Side-chain replacements in a minibinder against an antibiotic biosynthesis monooxygenase

The surface covered by this binder was a largely helical patch on an antibiotic biosynthesis monooxygenase from Bacteroidota, where nonpolar side chains lay among glutamates and amides. The binder was a 71-residue helical protein. Nothing was measured: structures and outcomes alike came from computational prediction.

Target sequence: MSLPKNNFYAVIFSSTKNDTLEGYAEMDEITMNLAKEQPGYLGYESVNHENKGIFISYWESMDAIENWRKNATHQMAKSNAKNWYKRYLSQICLVESSHLFEKE

Starting binder sequence: LSQAVLNLFRYFVENPSEGALNNLRALIRFFYRKAQKYRRDRAKHRRYRRYHQLARQAYRRARRRYRRQQQ

Predicted starting complex, target first:
């Protein structure tokens, strides 16, 4: 994962899932695989605990995010969201600074 | 098979574009890799082989429709 130090964007998707998730796992993998091939995609982080999840995607620009939002796969995933989620929140954030530490 | 995935294929066939064709090519690669990953899990291997076949069919159909739109 190679992120700029500043002036890039994070899209934070926070969710609480329904009890039944027909097709969720396969569609999630498809969506993630296609997102990483979009121009301007920089990476992602995700965590899940029980029925809650936080997924953060990183992008070079607002244009990259808007192009991804218009992508038919993203739109189809969004149209299924009410079947998969009790609630969700999507936020676009400008990352003004970063500090990375990695232990070898 | 997942209805959400089948609906996605149908969407690309019914709405062909360079973007739709690019997405279908990516799906063909993805399902091929998944089928290979699960080659020793008979049920999953058959499932992803089927998705791979359907993605290829969708691609051919979408490409034909896209080419007609360019005339």
């Amino acid at each position: 994962m190679s992120l700029p130090k500043n002036n890039f964007y994070a899209v934070i998707f926070s969710s609480t899932k329904n009890d039944t998730l027909e097709g969720y796992a396969e569609m999630d993998e498809i969506t993630m695989n296609l997102a990483k091939e979009q121009p301007g995609y920089l990476g992602y982080e995700s965590v899940n605990h029980e029925n809650k999840g936080i997924f953060i995607s990183y992008w070079e620009s607002m244009d990259a995010i808007e192009n991804w939002r218009k992508n038919a796969t993203h739109q189809m995933a969004k149209s299924n969201a009410k079947n998969w989620y009790k609630r969700y929140l999507s936020q676009i954030c400008l990352v003004e600074s970063s500090h990375l530490f990695e232990k070898e | 098979l997942s209805q959400a995935v089948l609906n996605l294929f149908r969407y690309f066939v019914e709405n062909p574009s360079e973007g739709a064709l690019n997405n279908l090519r990516a799906l063909i690669r993805f399902f091929y890799r998944k089928a290979q990953k699960y080659r020793r899990d008979r049920a999953k291997h058959r499932r992803y082989r089927r998705y791979h076949q359907l993605a290829r069919q969708a691609y051919r159909r979408a490409r034909r429709r896209y080419r007609r739109q360019q005339q």

At the start, the binder's first helix lay against target M27, I30, A72, T73 and M76. Its second helix covered target I30 and N33 and formed salt bridges to E29 and E37, while its third reached target E26. Each candidate was made from, and compared with, the best design so far, called the reference. All replacements were in the binder.

The first candidate carried L27->F, at a second-helix leucine that rested on target I30. Its predicted consequence for complex formation was a loss, and no reliable pose emerged. A rigid aromatic ring may have been too bulky for the space the leucine occupied.

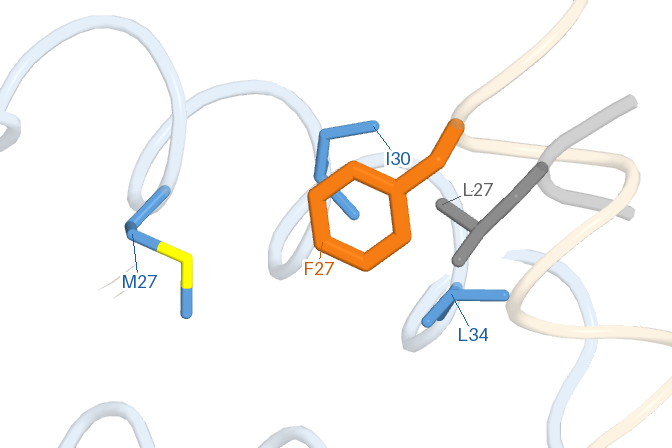
L27->F beside target M27, I30 and L34, with the old side chain gray, the new one orange and target residues blue. These views use one predicted model apiece and draw its polar contacts as dashes; only those that persist from model to model count as bonds in the text.

N7->V replaced a first-helix asparagine that grazed target M76. Introduced into this binder, it was neutral for modelled binding. The valine settled against M76, but binder L8 lost target M27, so one nonpolar contact may simply have offset another.

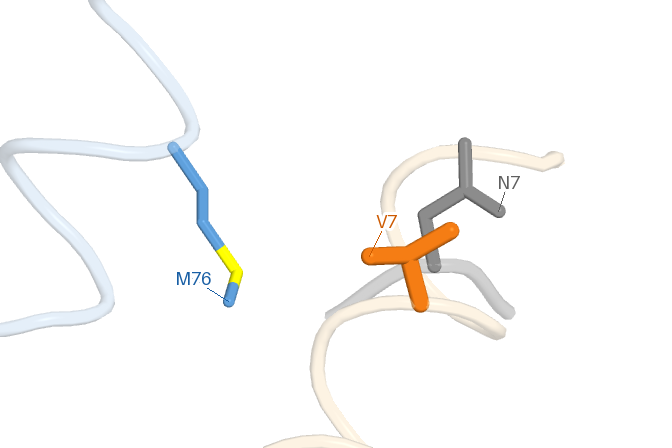
N7->V beside target M76.

A4->H, L8->T and F30->W came together. Binder A4 had lightly touched target M27, N80 and W84; L8 had lain against M27, T73 and M76; and F30 had covered E29, I30 and N33. The candidate was predicted to bind more loosely than the reference and could not be placed with confidence. Crowding and lost nonpolar surface were both plausible, but no single replacement could be blamed.

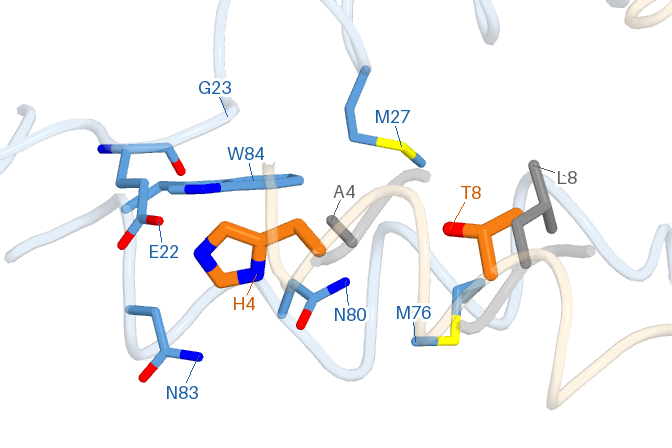
A4->H and L8->T with target E22, G23, M27, M76, N80, N83 and W84.

The next candidate combined A26->S, L27->F and R33->K in the second helix. Binder A26 had skimmed target N33, L34 and E37, L27 had rested on I30, and R33 had brushed N33. The computed result was a loss, without a dependable pose. Since L27->F had done this alone, it was the likeliest cause.

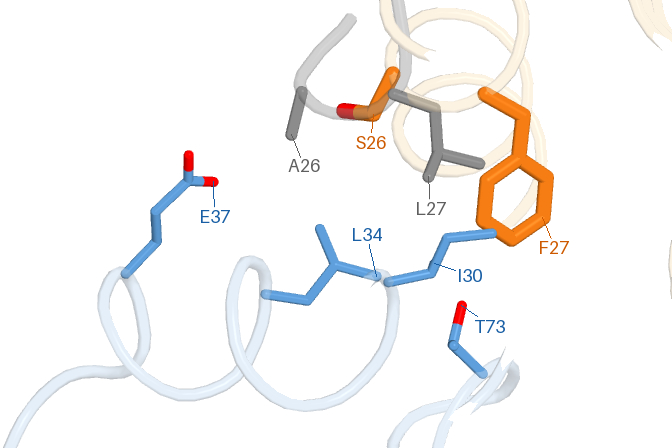
L27->F and A26->S with target I30, L34, E37 and T73.

A4->I, L27->F and K34->I altered the alanine near target M27, N80 and W84, the leucine on target I30, and a lysine paired with target E29. The set was a predicted setback for binding, and its placement was uncertain. A salt-bridging charge had been removed, but L27->F could again have accounted for the result.

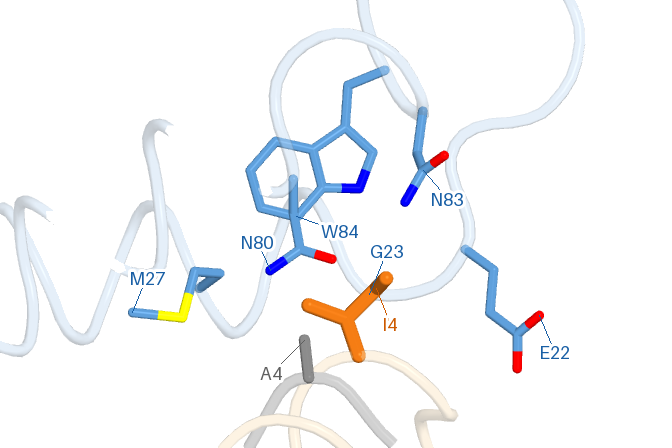
A4->I with target E22, G23, M27, N80, N83 and W84.

F30->L exchanged the ring covering target E29, I30 and N33 for a smaller aliphatic group. Expected binding was on par with the reference. The leucine kept I30 and N33 while giving up E29, suggesting that aromaticity was dispensable here.

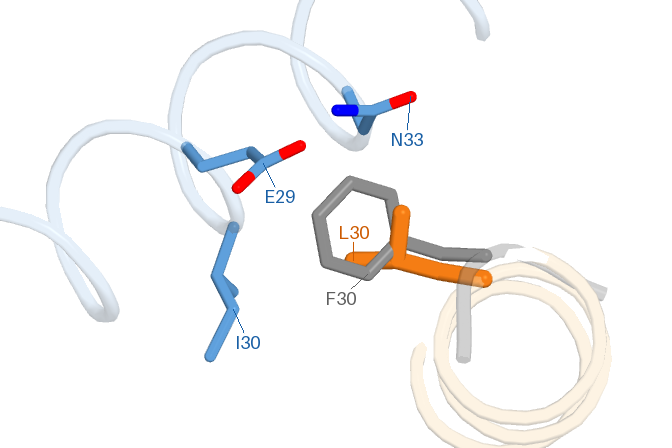
F30->L with target E29, I30 and N33.

R33->K, on its own, changed the arginine that brushed target N33. It made no appreciable difference to predicted complex formation. The lysine found no steady partner, and the arginine's faint contact had probably contributed little in this pose.

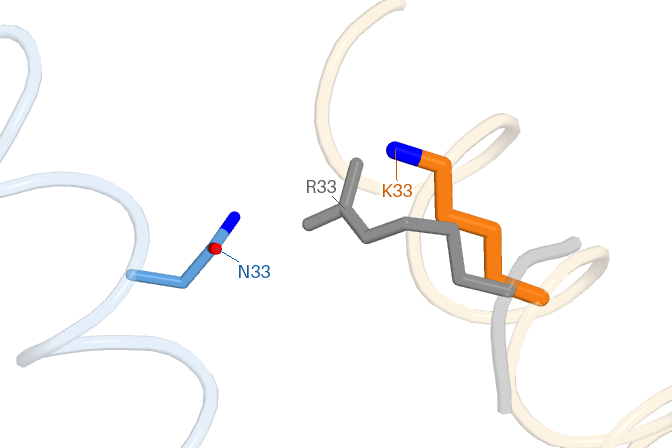
R33->K beside target N33.

Y51->N replaced a third-helix tyrosine that leaned on target E26 and hydrogen-bonded to it. The change was neutral for modelled binding. The asparagine hardly reached E26, binder R47 lost its salt bridge there, and binder F30 left target I30. However, binder S2 gained hydrogen bonds to E26 and binder V5 moved against it, which may have compensated.

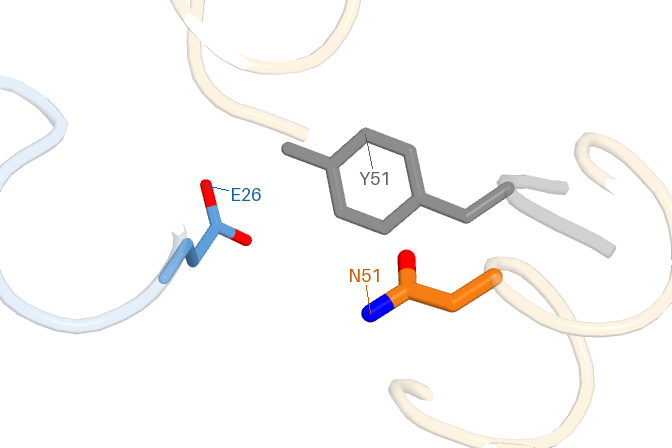
Y51->N beside target E26.

R47->H replaced the third-helix arginine that formed a salt bridge with target E26. Predicted affinity stayed level with the reference. The histidine hydrogen-bonded to the same glutamate, so a polar partner apparently sufficed without a full positive charge.

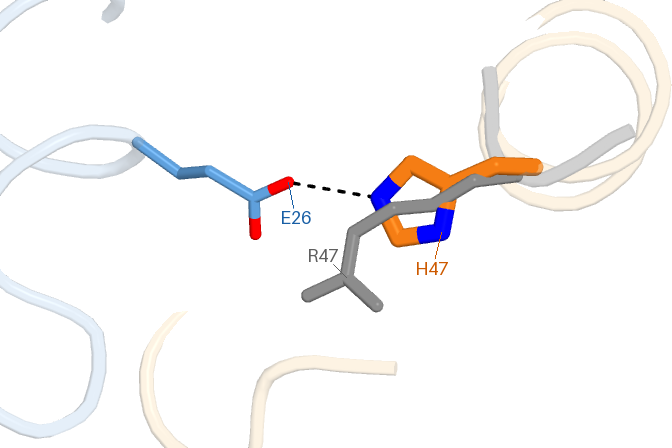
R47->H beside target E26.

L8->K, R47->D and Y48->L were combined. Binder L8 had contacted target M27, T73 and M76, R47 had paired with E26, and Y48 had grazed E26 and E29. The computed consequence was a loss, with no trustworthy pose. A lysine among methionines and an aspartate facing a glutamate were both chemically unpromising, though their effects were not separated.

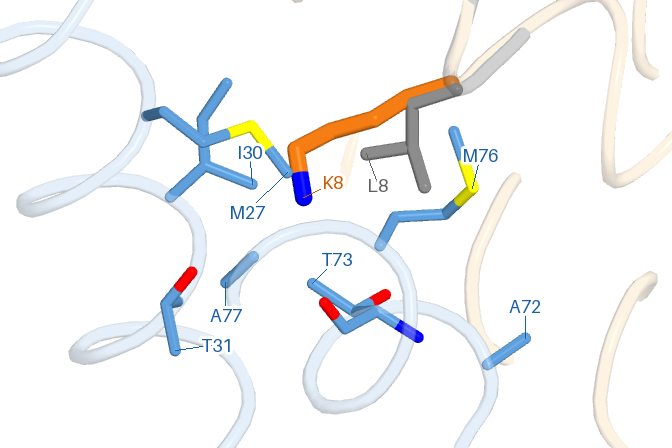
L8->K, laid onto the earlier design's pose, with target M27, I30, T31, A72, T73, M76 and A77.

A26->L enlarged the alanine that skimmed target N33, L34 and E37. In the prediction it was neutral for binding. The leucine lay against L34 and E37, and binder V5 gained target M27, but binder R29 lost its salt bridge to E37. The added packing may have been cancelled by that loss.

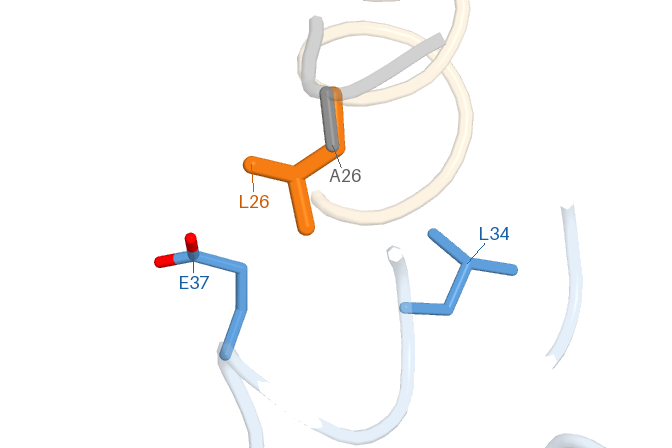
A26->L with target L34 and E37.

S2->A removed a hydroxyl from the binder's N-terminal loop, where the serine had lightly touched target G23 and E26. The candidate was predicted to bind more tightly and became the reference. The alanine made only faint contact with target E22, G23 and E26, while binder Y48 gained a hydrogen bond to target E29. These small shifts did not clearly explain the gain.

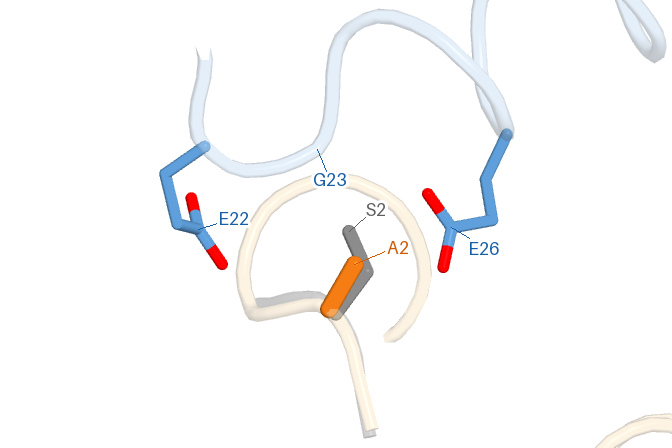
S2->A with target E22, G23 and E26.

F12->N, N23->L and A26->M were then introduced together. Binder F12 had rested on target A72, N23 had contacted L34 and hydrogen-bonded to N71, and A26 had skimmed N33, L34 and E37. The result was a large predicted gain in complex formation, and this candidate became the reference.

Binder N12 now lay against target Q75, L23 against A72 and Q75, and M26 against L34 and N71. Binder A4 gained backbone hydrogen bonds to target E22 and N80 and contact with G23, while leaving M27; binder V5 and L27 both left target I30. Nonpolar side chains on the second helix, with less bulk at position 12, perhaps let the binder seat better, but the credit belonged to the set.

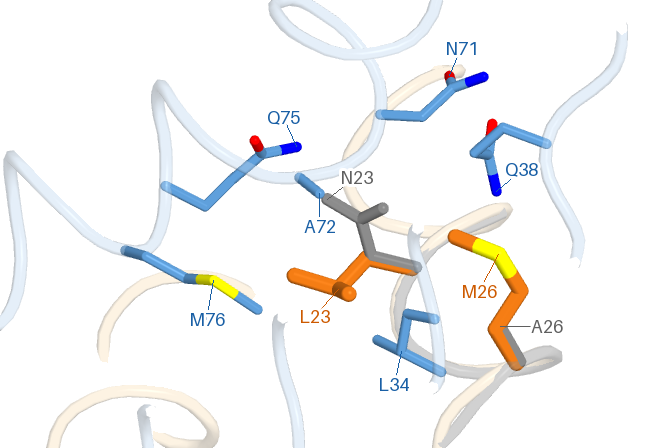
N23->L and A26->M, with the old binder laid onto the new pose, beside target L34, Q38, N71, A72, Q75 and M76.

A4->M, N22->F and R33->E followed. In the new reference, binder A4 sat against target G23 and W84 with its backbone bonded to E22 and N80, N22 hydrogen-bonded to N71, and R33 paired with E37. The combination was a severe setback for modelled binding. M4 contacted target Y24, M27, N80 and W84, F22 lay on L34 and E37, and E33 had no steady partner. The old polar links vanished, as did hydrogen bonds from binder Q3 to target E22 and binder N7 to target N80. Extra packing apparently could not repay them.

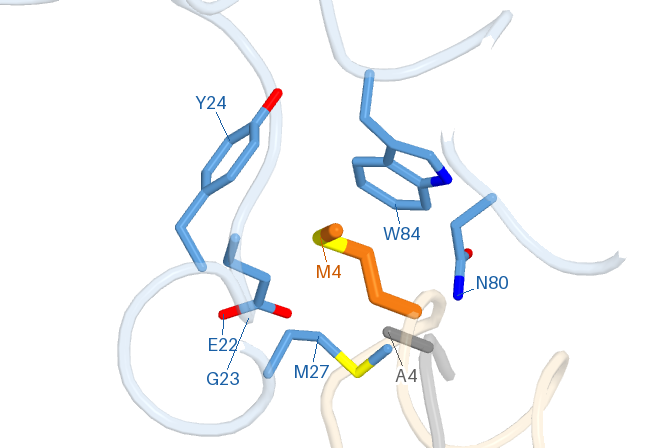
A4->M with target E22, G23, Y24, M27, N80 and W84.

A20->K lengthened a second-helix alanine that just reached target Q75. The candidate was expected to bind far more loosely than the reference, and no credible pose was found. The old contact was too faint to explain this, but a long, charged side chain may have obstructed close approach.

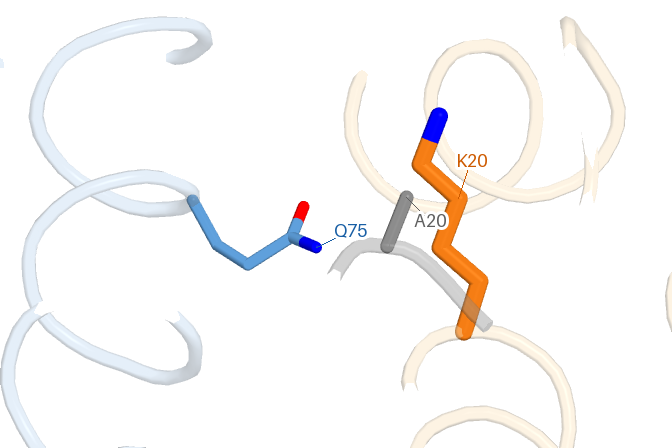
A20->K beside target Q75.

A4->W, G19->S and F30->T changed the alanine nestled by target E22, G23, N80 and W84, a glycine whose backbone bonded to target Q75, and the ring on target I30 and N33. The computed consequence was a large loss. The pose shifted, and W4 bonded to the target's G23 backbone and spread over E26, M27, I30, A77, N80 and W84. Binder S19 had no stable contact, T30 lay on target E29, and binder Q3 and N7 again lost their hydrogen bonds. Bulk at position 4 may have displaced the first helix, although it was not tested alone.

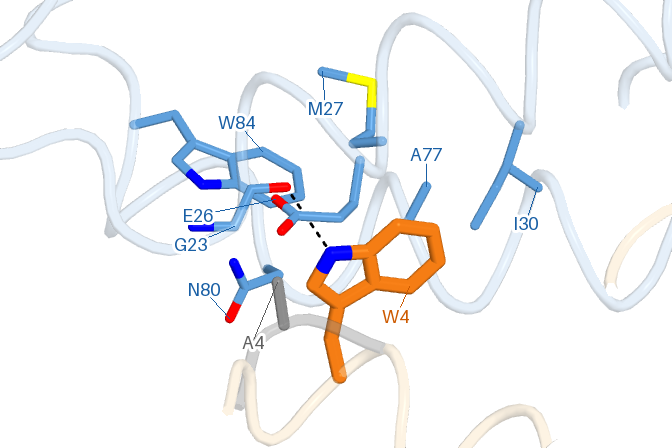
A4->W with target G23, E26, M27, I30, A77, N80 and W84.

A20->R returned to the alanine at the edge of target Q75. It was a major predicted setback for binding and left the pose unresolved. Like lysine, arginine is long and positive, so size, charge or both could have been responsible.

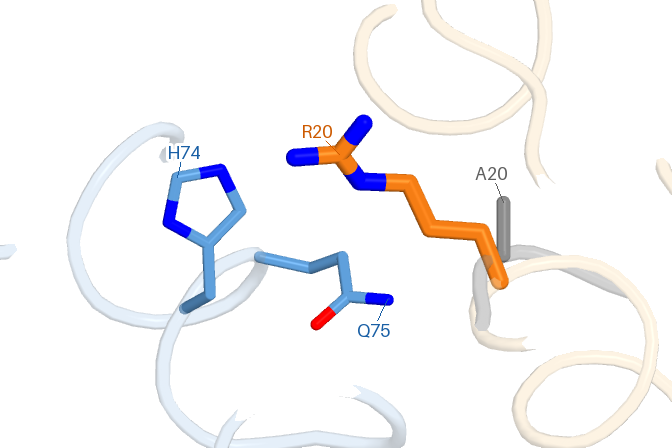
A20->R, laid onto the earlier design's pose, with target H74 and Q75.

Y11->T replaced a first-helix tyrosine lying across target Q75, K78 and S79. Predicted binding was far weaker than for the reference, with no convincing placement. Threonine was probably too short to cover that surface, and its branched side chain is also less suited to a helix.

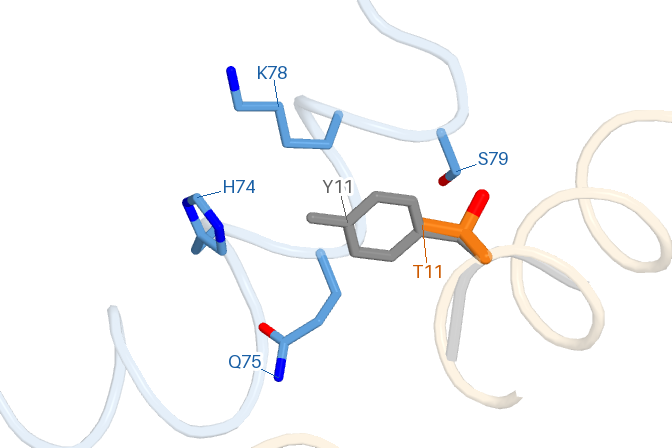
Y11->T, laid onto the earlier design's pose, with target H74, Q75, K78 and S79.

The best design overall carried S2->A, F12->N, N23->L and A26->M. Its interface was modelled with confidence, and its predicted binding was far better than that of the start.

Final binder sequence: LAQAVLNLFRYNVENPSEGALNLLRMLIRFFYRKAQKYRRDRAKHRRYRRYHQLARQAYRRARRRYRRQQQ

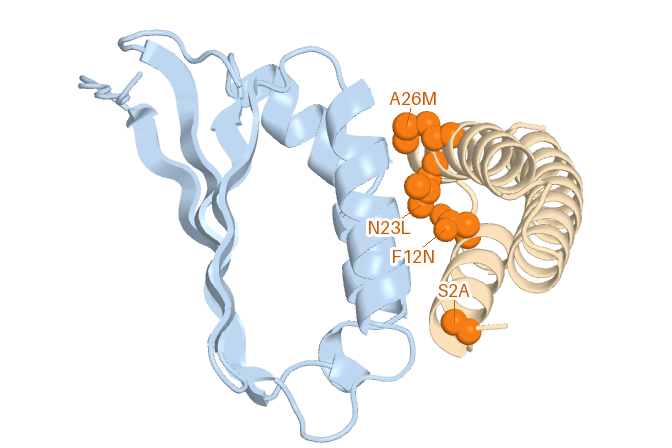
The final complex, with the target pale blue, the binder pale orange and side chains differing from the start as orange spheres.

The predictions favored a binder that fitted closely around target Q75, using a large ring at position 11, small G19 and A20, and the jointly introduced N12, L23 and M26, the last reaching target L34 and N71. Nonpolar V5 and L8 covered target M27, with F30 and F31 on target I30. Alanine was preferred to serine at position 2, and the small A4 accompanied hydrogen bonds from binder positions 3, 4 and 7 to target E22 and N80. Binder R29, R33, K34, R47 and Y51 met the target's glutamates, although in the starting design positions 33, 47 and 51 tolerated other polar residues, and position 30 accepted leucine.

The predictions argued most directly against phenylalanine at binder position 27, long positive side chains at 20 and threonine at 11. Larger residues at 4, polar ones at 8 and acidic ones facing the target's glutamates were also disfavored, but only on the evidence of combined replacements.